# Mutating a nanobody against a Methylosinus DUF7710 domain-containing protein

Target sequence: MVDVWVFNGNSSRFPSAIFVSKDKAMQWASEKGLAGTLTKYPVDIPLYDYAIENGWFKPKSEKHCSSEFIGNFSSASQDHIHIGSEDPSC

Starting nanobody (both chains are numbered sequentially, without an antibody scheme): QVQLVESGGGLVQPGGSLRLSCAASGFKSDDYLAAWFRQAPGKEREGVSWLNTLRRTATYVDSVKDRFTISRHNANNTVYLQMNMLKPEDTAIYYCAARDYFVDNPDEEDFDYWGQGTQVTVSS

Structure prediction before any mutation:
């Protein structure tokens, strides 16, 4: 099974990079001084199905089985890395 | 098992400020969608603010925009709602809610985890 690391900049609507190598992703983010999130995704496995297979999500209603919900399912408990530090909080 | 425990409610004069806290524990991931809801007497519970901790994006209903700020302190996994310029209309029980998956169009009533609520009263 091949996994990829997907980078989303903070507040970005779309990913800006996808890497097979976690180390290359981390190096690129460091060299460019980036802030965002790297999230691990399986190749050829829809995220909705992946989350169910791993027990990270269980459908509880008809809405959770709808085309709109499945197509908009964007993340769950996948491995991820926050880059460029977290927002300060009070 | 996920637990959410609110604190920080109380009585405040109009124009005053309060900070609500929601201590979160038991999530499998470091990130989740967090939300604050409120229910005023005789009204339906309504969403106030949402924080996607993975994308670090915050959303607010228009009535609290520019007055309320949602944030998270990652070291203690506590979600905050900073409420400034409080009005009598903000009087309500405030609830922390969360879910551990992300969908681009989240539903207000589609949260799996809820706190007990904390009372906020804005009165002169």
């Amino acid at each position: 099974m091949v996994d990829v690391w997907v980078f989303n900049g903070n507040s970005s609507r779309f990913p800006s990079a996808i890497f097979v190598s976690k180390d290359k992703a981390m190096q690129w983010a460091s060299e460019k001084g980036l802030a965002g999130t790297l999230t691990k995704y399986p190749v050829d496995i829809p995220l909705y199905d992946y989350a169910i297979e791993n027990g990270w999500f269980k459908p509880k209603s008809e809405k959770h089985c709808s085309s709109e919900f499945i197509g908009n399912f964007s993340s769950a408990s996948q491995d991820h890395i926050h880059i460029g530090s977290e927002d300060p909080s009070c | 098992q996920v637990q959410l425990v609110e604190s920080g409610g109380g009585l405040v004069q109009p124009g005053g400020s309060l900070r609500l806290s929601c201590a979160a524990s038991g999530f499998k991931s470091d990130d989740y969608l967090a939300a604050w809801f409120r229910q005023a007497p005789g009204k339906e519970r309504e969403g106030v603010s949402w924080l996607n901790t993975l994308r670090r994006t915050a959303t607010y209903v228009d009535s609290v925009k520019d007055r309320f700020t949602i944030s998270r302190h990652n070291a203690n996994n506590t979600v905050y709602l900073q409420m400034n310029m409080l009005k009598p209309e903000d009087t309500a029980i405030y609830y922390c809610a969360a879910r551990d998956y992300f969908v681009d169009n989240p539903d207000e009533e589609d949260f799996d985890y809820w706190g007990q609520g904390t009372q906020v009263t804005v009165s002169s």

All structures and effects here are computed predictions, untested by experiment.

1. I'm deciding whether to order the CDR3 mutation p.Tyr101Leu. Is it predicted to bind better or worse than the starting nanobody? Worse. Tyr101 rests against the target's Phe57, Phe69, Phe73 and Ala76. Leucine keeps the phenylalanines but loses Ala76, and the binder shifts. This aromatic patch probably suits a broad ring better than a small branched side chain.

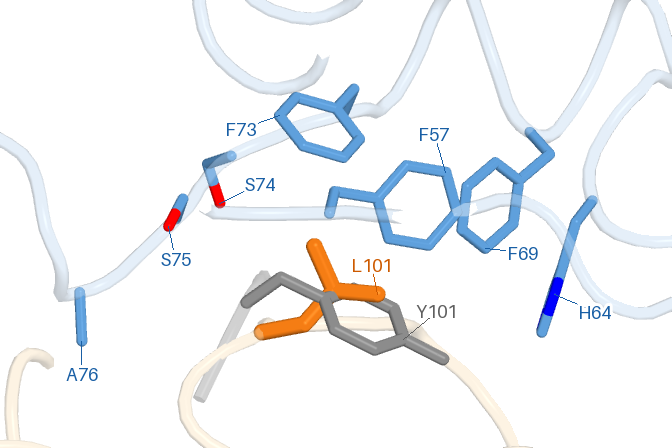
p.Tyr101Leu near Phe57, Phe69, Phe73 and Ala76, with the old side chain gray, the new one orange and target residues blue. Only one of the repeated predictions is pictured each time, with dashes for its possible hydrogen bonds; a bond that most other predictions lack is treated as absent in the text.

2. Would p.Phe102Tyr, in CDR3, strengthen the grip? No, the modelled grip weakens. Phe102 lies against target Ser75 and makes backbone hydrogen bonds with it and Ser74. Tyrosine adds packing against Ala76 but keeps only part of that bonding. Its hydroxyl finds no partner, so it may bring polarity without reward.

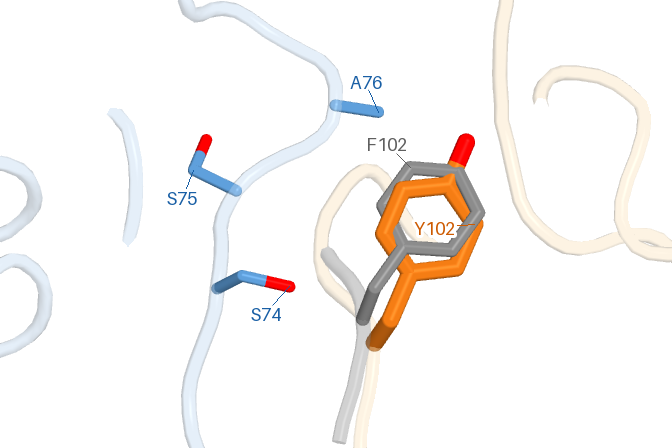
p.Phe102Tyr beside target Ser74, Ser75 and Ala76.

3. Where does p.Asp104Gly, in CDR3, stand relative to the best design so far? Level in predicted binding, so the starting nanobody stays. Asp104 forms a backbone hydrogen bond with target Asn72, which glycine only grazes. New contacts from binder Ser29 and Asp100 to target Ala76 may compensate, and the carboxylate appears dispensable.

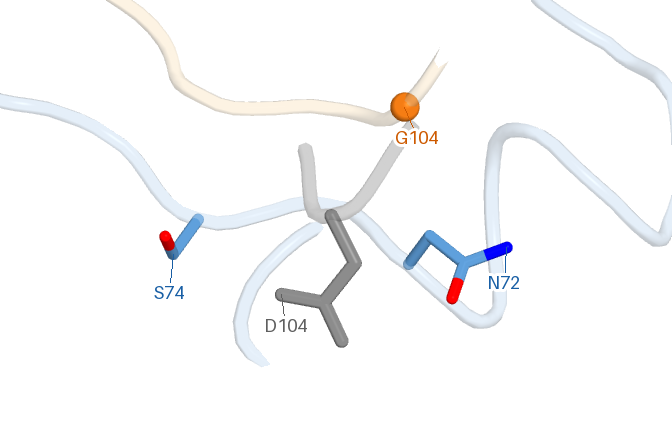
p.Asp104Gly with target Asn72 and Ser74.

4. Suppose p.Tyr101Trp were present. Would the nanobody become a poorer binder? No, it is predicted to be about as good, and tyrosine stays. Like leucine, tryptophan contacts the target's Phe57, Phe69 and Phe73 and gives up Ala76. Since only leucine suffers, an aromatic ring seems to matter more than reaching Ala76.

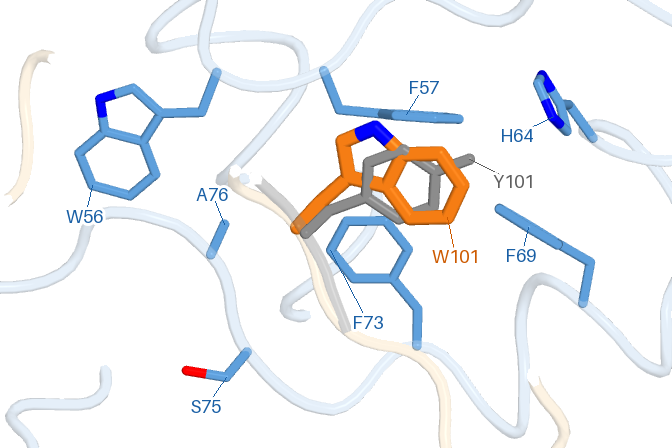
p.Tyr101Trp among target Phe57, Phe69 and Phe73.

5. Should I expect better or worse binding from p.Asp110Glu in CDR3? Worse; predicted binding drops. Asp110 hydrogen-bonds to target His64. The longer glutamate keeps that bond and adds packing and a salt bridge with target Lys63, while binder Asp31 loses its packing against target His82. These mostly favorable changes do not explain the decline.

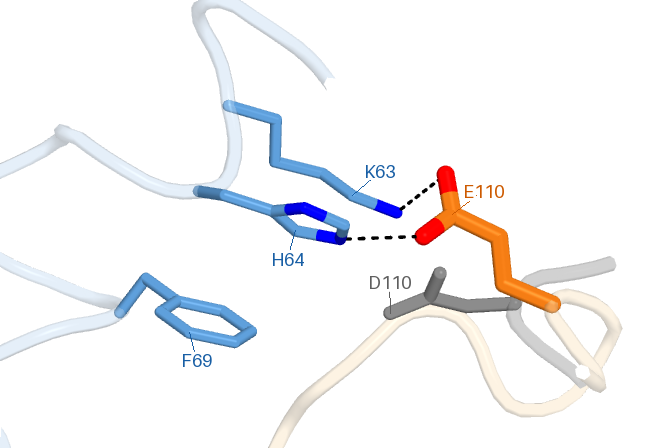
p.Asp110Glu near target Lys63 and His64.

6. Would p.Leu54Glu and p.Arg56Ser together, both in CDR2, tighten the hold? No, predicted binding falls sharply. Leu54 originally packs against the target's strand residues Thr37 and His80, with a backbone hydrogen bond to Thr37. Arg56 lies against target His82 and bonds to the Ser85 backbone. The double mutant has no reliable placement. A charge may suit leucine's packing site badly, but neither mutation is isolated.

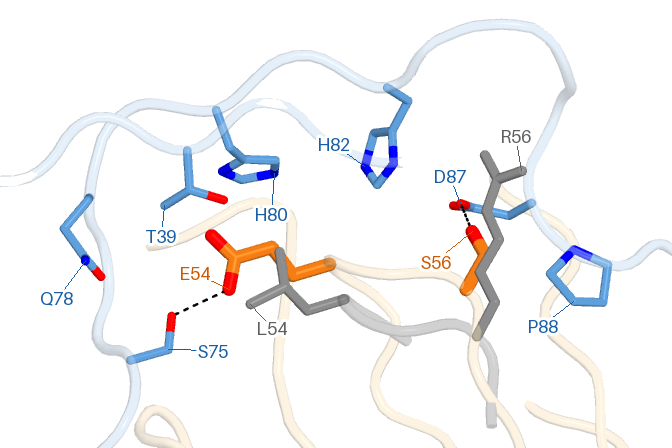
p.Leu54Glu and p.Arg56Ser near target His80, His82 and Asp87.

7. How does p.Arg56Asn compare with the best design so far? Level, by prediction, and it is not kept. The shorter asparagine gives up arginine's contacts with target His82 and Ser85 and merely brushes Asn10. Arginine thus looks replaceable, which casts suspicion on Glu54 in design 6, although serine could behave differently from asparagine.

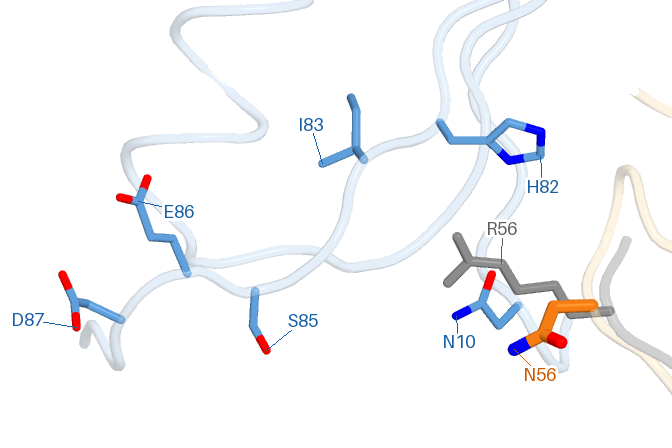
p.Arg56Asn with target Asn10, His82 and Ser85.

8. If p.Asp110Gln were present, would binding be poorer? Yes, it is predicted to be. Aspartate's hydrogen bond to target His64 gives way to a complex that cannot be modelled with confidence. Glutamine lacks the charge, but charged glutamate also does worse, so aspartate's short reach may matter here.

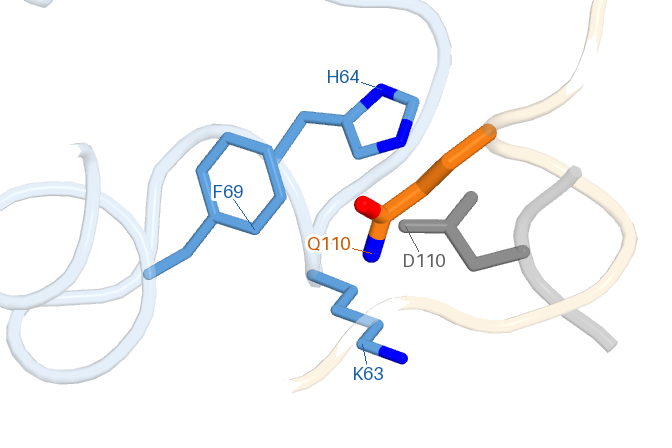
p.Asp110Gln near target Lys63 and His64.

9. Would ordering p.Val103Thr, in CDR3, get me a better or worse binder? Better; predicted binding improves, and this becomes the best design so far. Valine packs against the target's Phe69, Asn72 and Phe73, and the similarly shaped threonine keeps the phenylalanines. Binder Phe102 trades some backbone bonding for packing against target Ala76, to which binder Ser29 and Asp100 now hydrogen-bond. Those bonds also appear in design 2, so they alone cannot explain the gain.

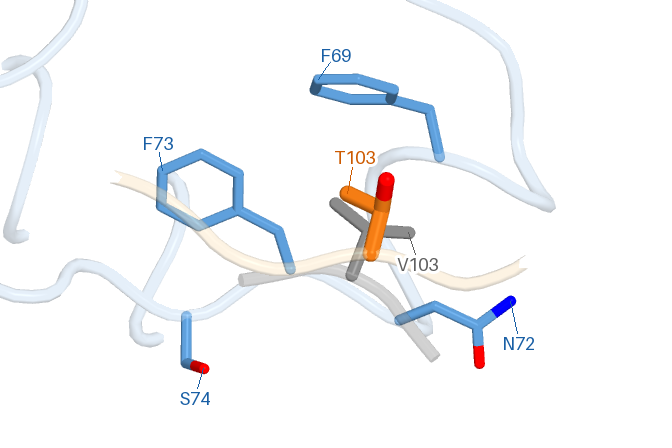
p.Val103Thr beside target Phe69, Asn72 and Phe73.

10. Would adding p.Thr53Val in CDR2 and p.Phe102Lys in CDR3 strengthen the grip? No, the computed grip is far weaker, with no dependable pose. Beforehand, Thr53 only skims target His82, while Phe102 pairs with the Ser74 backbone and covers Ser75 and Ala76. A flexible, charged lysine may cover that loop poorly, though the valine could also be responsible.

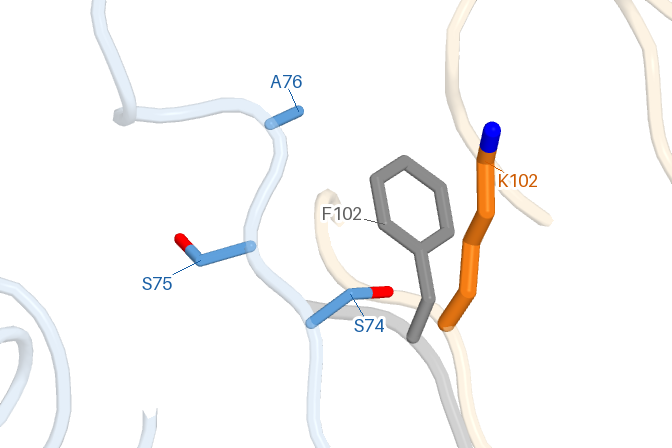
p.Phe102Lys with target Ser74, Ser75 and Ala76.

11. Where does p.Asp112Tyr, in CDR3, stand against the best design so far? Far behind in predicted binding. Asp112 forms a salt bridge with target Lys60, and the tyrosine variant cannot be placed reliably. A bulky neutral ring cannot supply that charge pairing, which probably helps anchor CDR3.

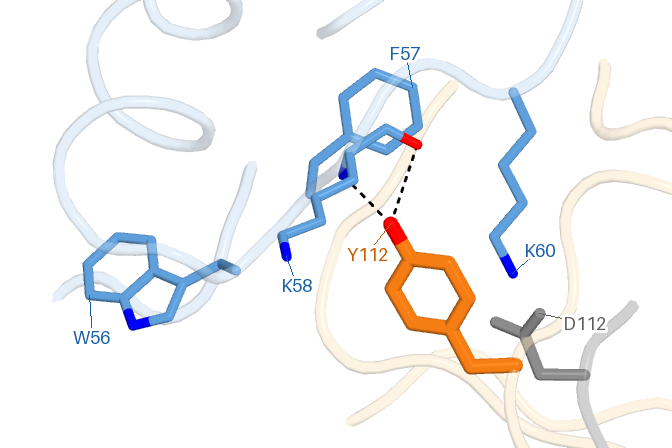
p.Asp112Tyr near target Phe57 and Lys60.

12. Suppose CDR2 carried p.Arg55His. Would the nanobody bind less well? No, modelled binding is about as good as before, and arginine stays. Histidine preserves the packing against target Asn8 but loses arginine's hydrogen bond to the target's Ser12 backbone. That bond and the long charged side chain seem to contribute little.

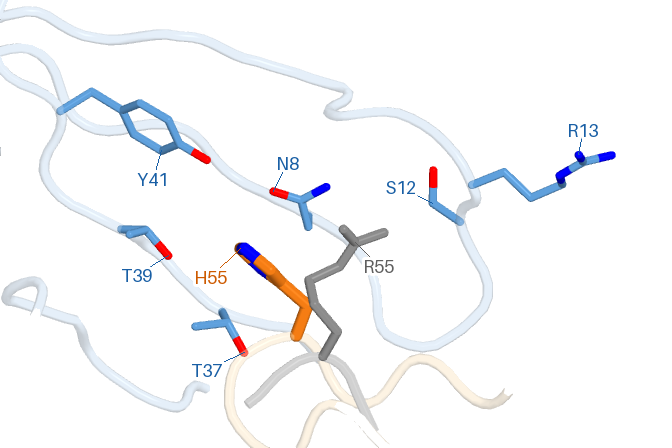
p.Arg55His beside target Asn8 and Ser12.

13. I'm considering p.Thr57Ile in CDR2. Does it bind better or worse than the best design so far? Better, by prediction, and it is carried forward with Thr103. Threonine has no lasting target contact, whereas isoleucine lightly touches target Ser11, and neighboring binder Arg56 gains a backbone hydrogen bond to that serine. The larger nonpolar side chain may help settle CDR2 against this loop.

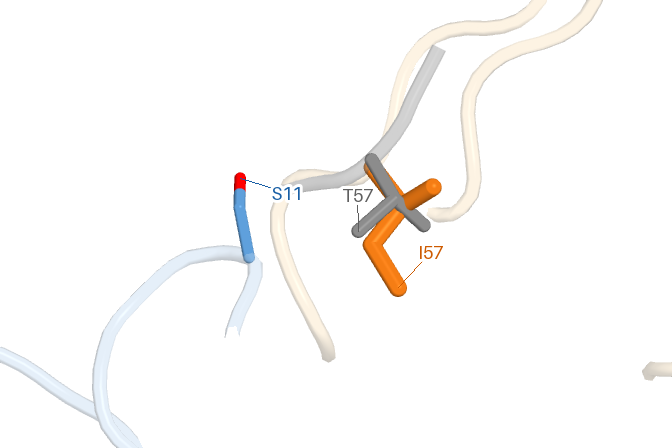
p.Thr57Ile next to target Ser11.

14. Would p.Asp31Gly, in CDR1, firm up the hold? No, the predicted hold is much weaker. Asp31 hydrogen-bonds to the target's His80 and His82 and packs against His80. Glycine scarcely reaches His80 or Ala76. Binder Asp30 takes over the histidine bonds, but Leu54 and Arg55 lose contacts, suggesting that the acid must come from the right position.

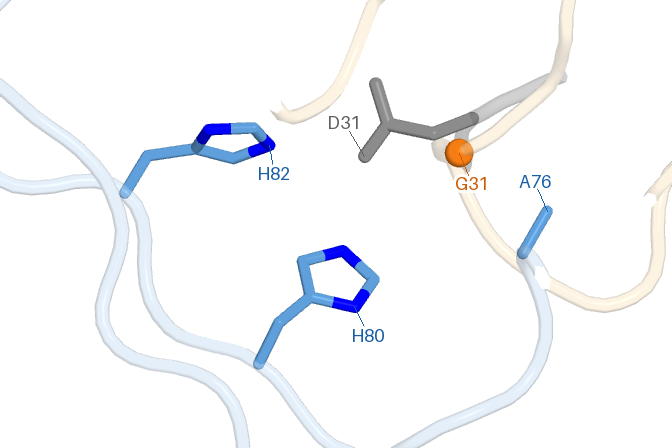
p.Asp31Gly with target Ala76, His80 and His82.

15. Is p.Asp31Pro ahead of or behind the best design so far? Behind in predicted binding. Proline packs against target Ser77 and His80 but cannot make aspartate's side-chain hydrogen bonds. CDR2 contacts rearrange, and binder Arg56 loses its bond to target Ser11. The packing may explain why proline costs less than glycine, but it does not seem to replace the carboxylate.

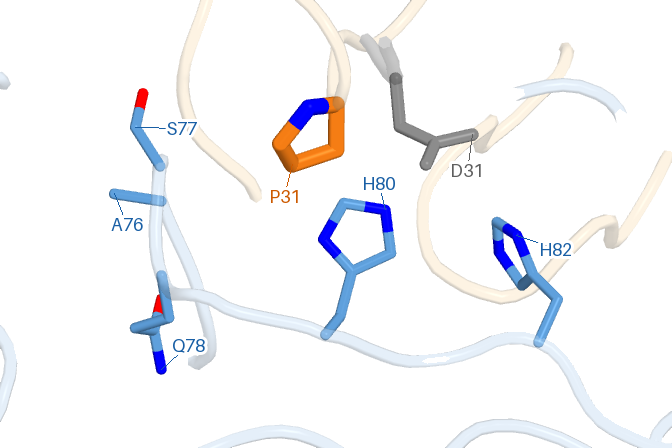
p.Asp31Pro near target Ser77, His80 and His82.

16. With p.Asp110Phe and p.Asp112Tyr together, would this be a poorer binder? Yes, a far poorer one by prediction, with no trustworthy pose. In the best design so far, Asp110 forms a salt bridge with target Lys63, and Asp112 with Lys60. Neutral rings can make neither. Tyr112 alone is already very damaging, so the share due to Phe110 is unknown.

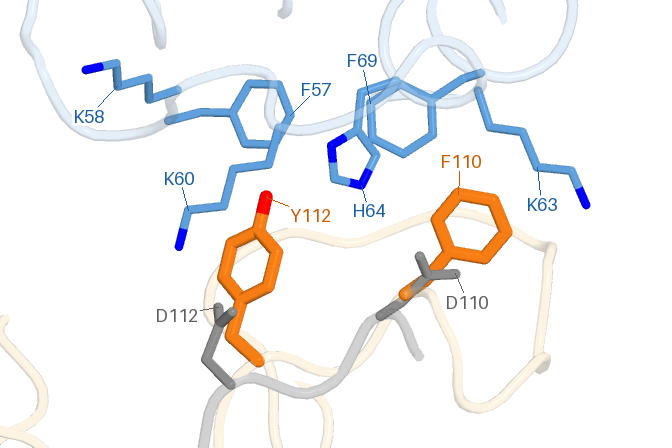
p.Asp110Phe and p.Asp112Tyr near target Lys60, Lys63 and His64.

17. If I order p.Tyr32Trp, in CDR1, should I expect better or worse binding? Neither; the prediction is about the same, and tyrosine stays. Both rings only graze target Ala76, although binder Asp31 gains packing against target His82. At the edge of the interface, a larger ring apparently finds little more to hold.

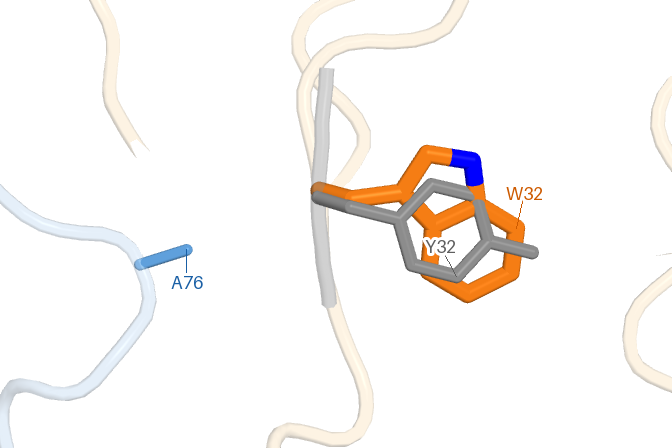
p.Tyr32Trp beside target Ala76.

18. Would p.Asp31Met strengthen the grip? No, predicted binding drops steeply, and no convincing complex emerges. Methionine is long and nonpolar, a poor substitute for aspartate's hydrogen bonds to target His80 and His82. Together with glycine and proline, it suggests that these histidines need a polar partner at position 31.

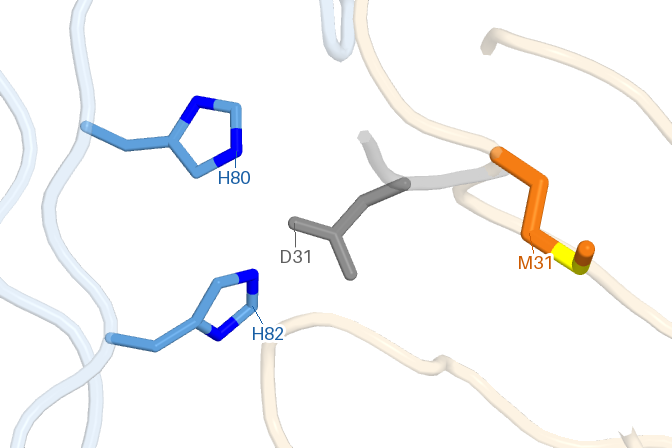
p.Asp31Met with target His80 and His82.

19. Where does p.Arg55His, combined with p.Pro106Leu in CDR3, stand relative to the best design so far? Ahead in predicted binding, and both are kept. His55 retains the packing against target Asn8 and backbone pairing with Ser11 but loses the Ser12 bond. Neither proline nor leucine at 106 steadily contacts the target. Binder Ile57 now packs against target Arg13, and binder Glu109 gains a salt bridge with target Lys63. Removing proline may let CDR3 adjust, but Leu106 is never tried alone, and the neutral result for His55 predates Ile57, so the pair shares the credit.

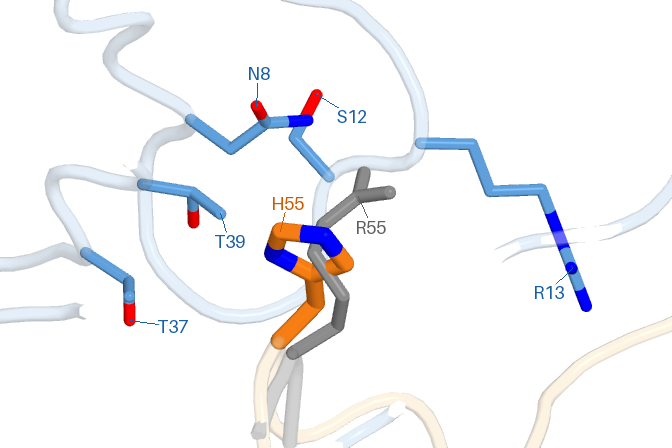
p.Arg55His near target Asn8, Ser12 and Arg13.

The best design overall carries p.Arg55His, p.Thr57Ile, p.Val103Thr and p.Pro106Leu. It has a confidently modelled interface and is predicted to bind far better than the starting nanobody.

Final sequence: QVQLVESGGGLVQPGGSLRLSCAASGFKSDDYLAAWFRQAPGKEREGVSWLNTLHRIATYVDSVKDRFTISRHNANNTVYLQMNMLKPEDTAIYYCAARDYFTDNLDEEDFDYWGQGTQVTVSS

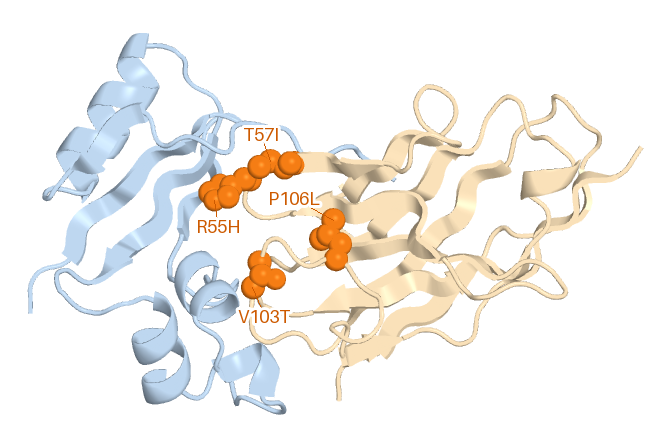
The final complex, with the target pale blue, the binder pale orange and side chains that differ from the start as orange spheres.

For this target, the predictions favor aspartates at binder position 31, facing target His80 and His82, and at 110 and 112, facing target Lys63 and Lys60. They favor an aromatic ring at 101 and threonine at 103 against the target's phenylalanine patch, with Phe102 along its Ser74–Ala76 loop. In CDR2, they favor isoleucine at 57 against target Ser11–Arg13 and, less certainly, leucine at 54 against target Thr37 and His80. His55 and Leu106 are favored as a pair, while binder positions 32, 56 and 104 tolerate the single replacements tried.

The predictions argue against removing those key aspartates, lengthening Asp110 even with its charge intact, swapping the ring at 101 for leucine, or adding a hydroxyl at 102. Charges at 54 and 102 are also suspect, though they appear only in double mutants.